# Side-chain swaps in a minibinder against prefoldin subunit beta

The target was prefoldin subunit beta from a Euryarchaeota archaeon.

Target sequence: MSEERAVKIQQLAAELQSVAQQLSSLESQVRELEGTIGALEIQPEGRPVYRQRGPLLLEVDDRKELLLELQETLTTISSYVERISEDRDQIQKAYESEVEAFEQEG

Starting binder sequence: SRRRRRRRRRRELRREIRRLRRKFARASQFHRRQLARYLRRILDSDGDDREELMRELRRFVRRFLRVNAQFQRMIDRAERELRELE

All structures and effects described here were predicted by computation, and none was measured in an experiment.

Trial 1. The swap R21→L, in the binder's first helix, removed an arginine that hydrogen-bonded to target S24 and lay near the like charge of target R31. It was predicted to disfavor complex formation relative to the parent, the best design so far. The variant had no reliable pose. Leucine cannot hydrogen-bond through its side chain, which probably outweighed any relief from repulsion.

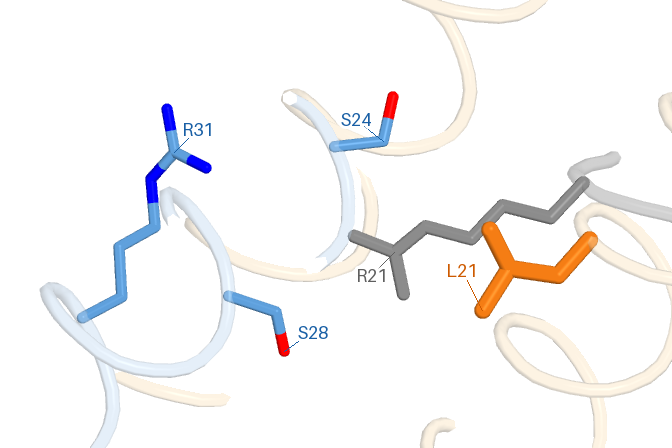
R21→L near target S24, S28 and R31, with the old side chain gray, the new one orange and target residues blue. Each close-up shows one of several predicted models, with close polar atoms joined by dashes; the text follows the consensus of the predictions, so the two can differ.

Trial 2. L39→D and L43→Y replaced two first-helix leucines, one resting against target A6, I9, Q10 and F102, the other against target S2 and E3. The mutant was expected to bind far less avidly than the parent, and its placement was uncertain. Burying a carboxylate among mostly nonpolar groups was a plausible cost, although the swaps were not separated.

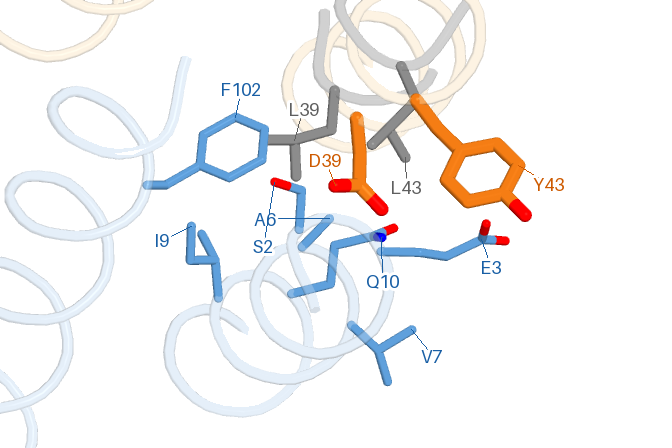
L39→D and L43→Y, laid onto the parent's pose, near target S2, E3, A6, I9, Q10 and F102.

Trial 3. A36→M enlarged a residue that only grazed target Q10, while L39→E altered the leucine beside target I9 and F102. Under this pair, the modelled interface became much weaker, with no dependable binding geometry. A charge at position 39 was again suspect, but methionine may have contributed.

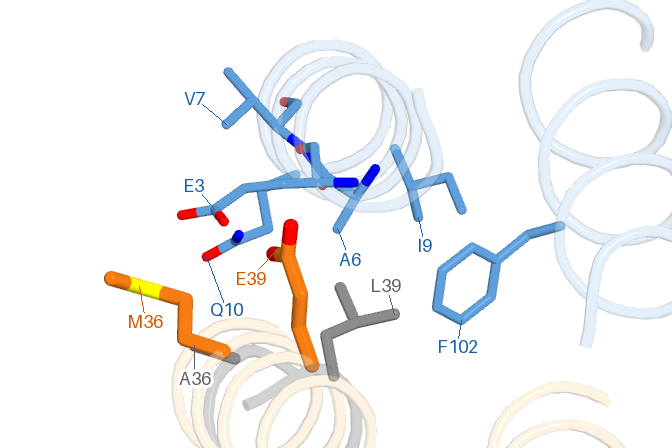
L39→E and A36→M, laid onto the parent's pose, near target A6, I9, Q10 and F102.

Trial 4. R21→Q changed the partner of target S24, and R32→F removed a first-helix arginine that lay across target A13 and A14 and hydrogen-bonded to Q17. Together they appeared to impair predicted binding severely, leaving no trustworthy pose. Phenylalanine could not have kept the bond to Q17, though neither swap could be blamed alone.

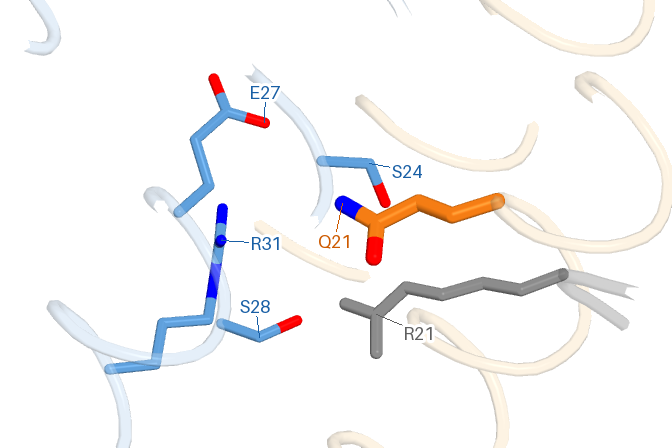
R21→Q beside target S24, E27, S28 and R31.

Trial 5. L39→I exchanged the leucine against target A6, I9, Q10 and F102 for its isomer. In the prediction, this strongly disfavored complex formation, and no arrangement emerged with confidence. Isoleucine is equally hydrophobic but branches closer to the backbone, so the site probably selected for shape as well.

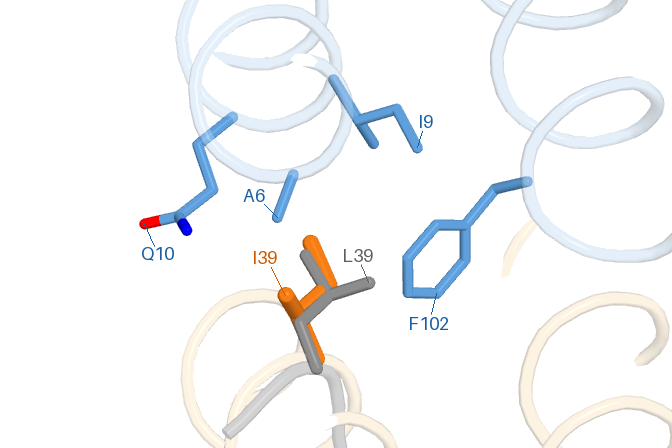
L39→I among target A6, I9, Q10 and F102.

Trial 6. R32→Y put an aromatic ring in place of the arginine touching target A13, A14 and Q17. This mutant was predicted to bind much less avidly than the parent and could not be placed reliably. A rigid ring presumably could not both follow the alanine surface and reach Q17 as the flexible arginine had.

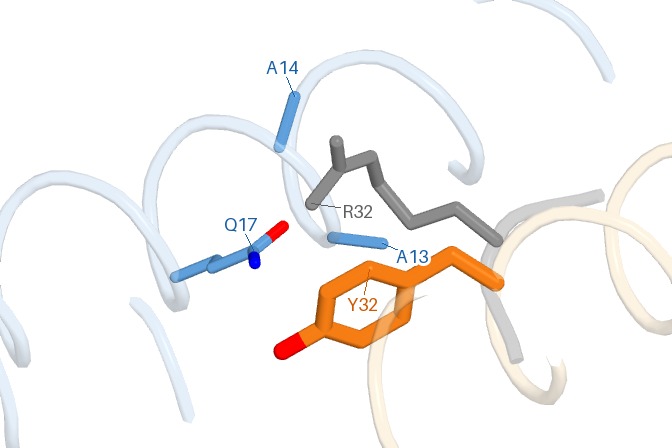
R32→Y, laid onto the parent's pose, near target A13, A14 and Q17.

Trial 7. L65→F, in the binder's second helix, enlarged a residue seated against target Q92, Y95 and E96. Under this swap the computed interface became stronger, and the variant became the parent. F65 kept those neighbors and also reached target L16, although binder F24 lost touch with target A20. The ring likely filled nonpolar space that leucine had left open.

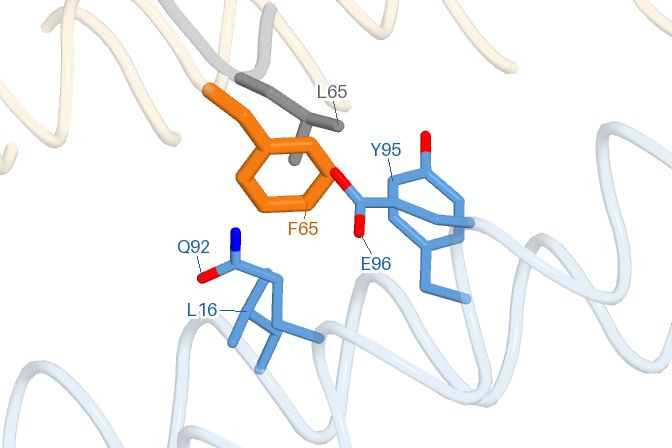
L65→F among target L16, Q92, Y95 and E96.

Trial 8. M54→K replaced a second-helix methionine lying against E103 and G106 at the target's C-terminal end. It appeared to improve predicted binding and was carried forward alongside F65. K54 stayed against E103 and hydrogen-bonded to the backbone of target F102, while binder R58 gained contact with target V99. An amine plausibly suited the exposed carbonyls and acidic side chains at this helix end.

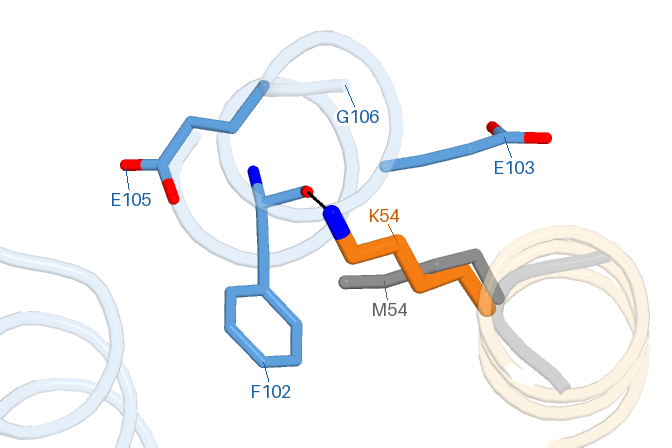
M54→K beside target F102, E103, E105 and G106.

Trial 9. R32→E reversed the charge of the residue spanning target A13, A14 and Q17. The swap was computed to disfavor complex formation. Of those contacts, E32 kept only A14, probably because it was too short to reproduce arginine's fit. Elsewhere, binder E79 lost its salt bridge to target R31, and new contacts from binder R14 to target E27, V30 and E34 evidently did not compensate.

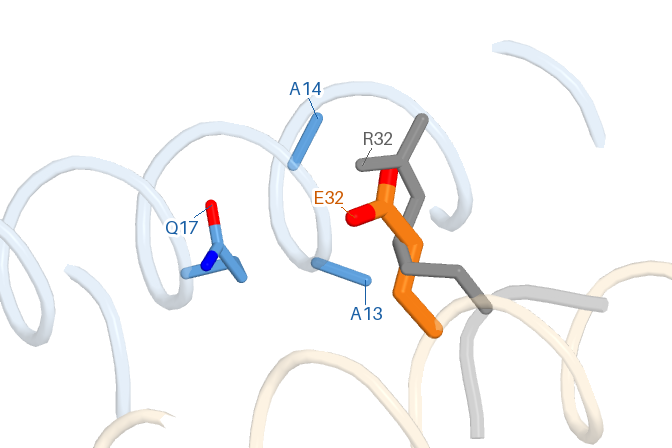
R32→E near target A13, A14 and Q17.

Trial 10. F65→Y added a hydroxyl to the ring touching target L16, Q92, Y95 and E96, and E79→D shortened the second-helix acid paired with target R31. The double mutant was expected to bind far less avidly than the parent. Its pose was unresolved, and this trial alone could not apportion the loss.

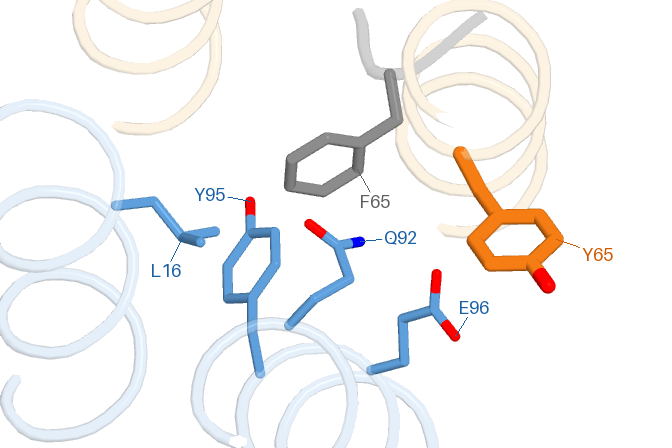
F65→Y among target L16, Q92, Y95 and E96.

Trial 11. I17→E placed an acid in the first helix, where isoleucine had only brushed target R31. Under this swap the predicted interface became neither appreciably stronger nor weaker, and the parent was retained. E17 lay against R31 and formed a salt bridge with it. That pairing may have added little because it was exposed to water and binder E79 already engaged the same arginine.

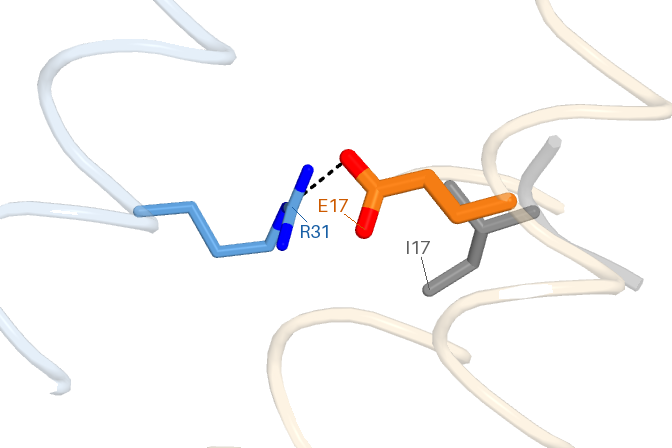
I17→E beside target R31.

Trial 12. F65→Y was made alone, at the phenylalanine contacting target L16, Q92, Y95 and E96. It appeared to impair modelled binding greatly, and no credible pose remained. The hydroxyl was probably crowded or buried without a partner near L16. This swap was enough to account for the loss in trial 10.

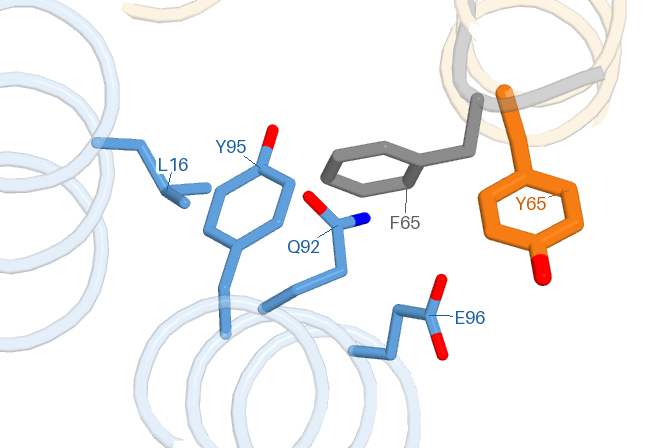
The single swap F65→Y near target L16, Q92, Y95 and E96.

Trial 13. K54→Y removed the lysine that touched target E103 and bonded to the F102 backbone. This was predicted to disfavor complex formation heavily. Y54 rested on target F102, E103 and G106 without the hydrogen bond, and binder L57 replaced R58 against target V99. Losing the amine likely mattered, but methionine had lacked it too, so the ring's bulk may have added to the cost.

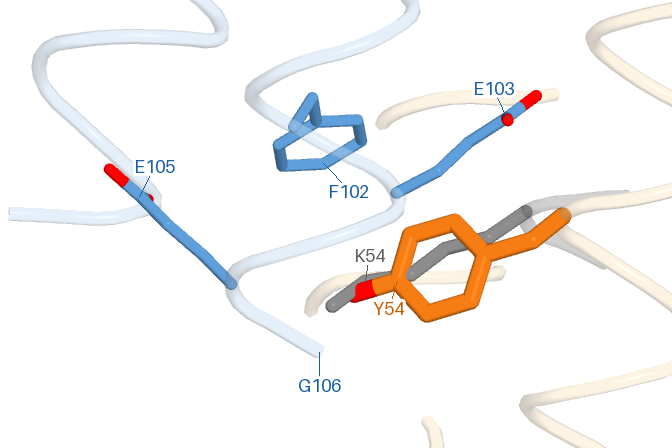
K54→Y beside target F102, E103, E105 and G106.

Trial 14. S28→K lengthened a first-helix serine that made only marginal contact with target Q17. The mutant was computed to bind far less avidly than the parent. K28 merely skimmed target A20, while distant binder K54 lost its bond to the target F102 backbone and L57 again replaced R58 against target V99. The lysine may have shifted the whole binder, though its own contacts did not explain so large a loss.

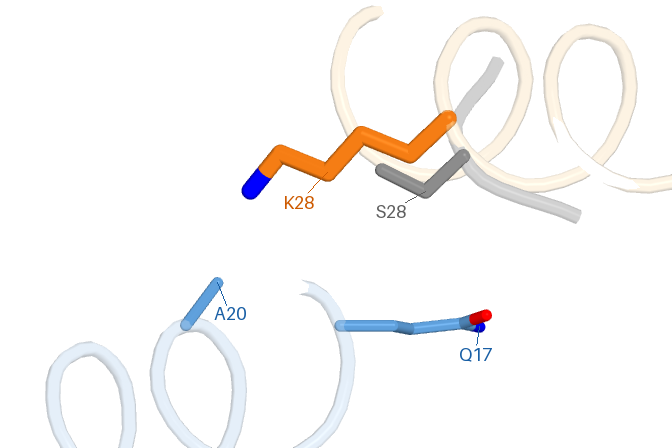
S28→K near target Q17 and A20.

Trial 15. E52→R reversed a second-helix charge that had no persistent contact with the target. Under this swap the modelled interface stayed about as strong, and the parent was kept. R52 found no lasting partner either, consistent with a position outside the interface.

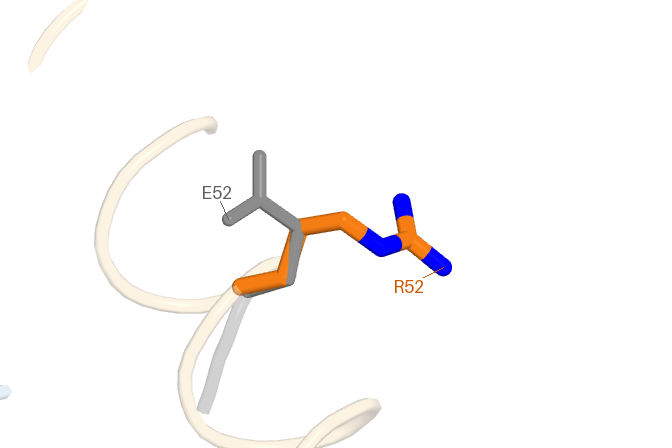
E52→R, with no target residue close enough to be drawn.

Trial 16. R21→Q was combined with E79→D. In this parent, binder R21 formed a salt bridge with target E27 but remained close to target R31, the partner of binder E79. The pair appeared to improve predicted binding and was adopted. Q21 hydrogen-bonded to target S24 and S28, D79 kept the salt bridge to R31, and binder I17 settled against R31. Glutamine plausibly relieved repulsion while offering polar contacts that leucine could not, but neither swap was tested alone. Both had earlier appeared in much weaker variants, where their companion swaps may have masked any benefit.

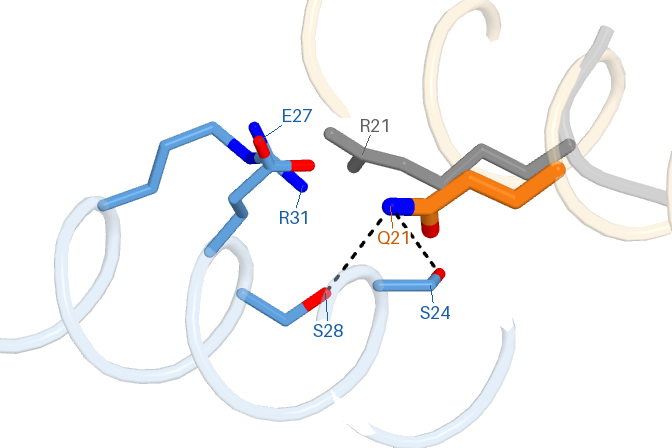
R21→Q near target S24, E27, S28 and R31.

The best design carried R21→Q, M54→K, L65→F and E79→D. It was predicted to bind far better than the starting design, through a confidently modelled interface.

Final binder sequence: SRRRRRRRRRRELRREIRRLQRKFARASQFHRRQLARYLRRILDSDGDDREELKRELRRFVRRFFRVNAQFQRMIDRADRELRELE

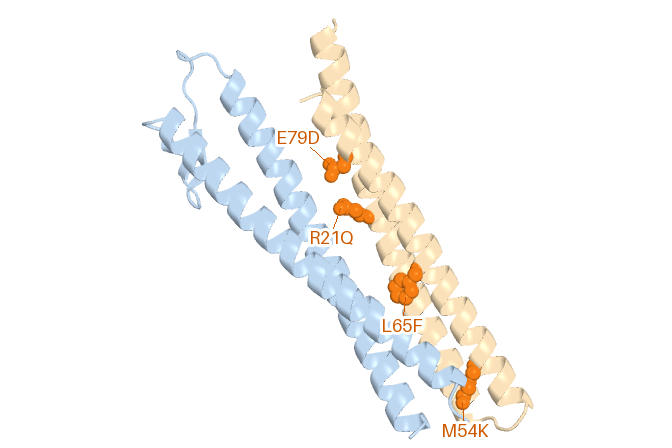
The final complex, with the target pale blue, the binder pale orange and side chains that differ from the start as orange spheres.

Against this target, the predictions favored closely fitted nonpolar side chains: leucine at binder position 39, against target A6, I9, Q10 and F102, and phenylalanine at 65, against target L16 and Y95. Binder L35, I42, L43, L57 and V61 completed this surface, although none was varied alone.

Around it, the predictions favored long basic side chains at binder positions 32, reaching target Q17, and 54, at the target's acidic C-terminal end. Near target S24, S28 and R31, they favored neutral, polar Q21 together with acidic D79. The untested binder arginines R58 and R83 supplied further salt bridges, the first to target E100 and E103 and the second to E34.

The predictions argued against tyrosine at binder positions 32, 54 and 65, glutamate at 32, leucine at 21, lysine at 28, and isoleucine or probably an acid at 39. An extra salt bridge from position 17 or a charge reversal at 52 brought no clear predicted gain.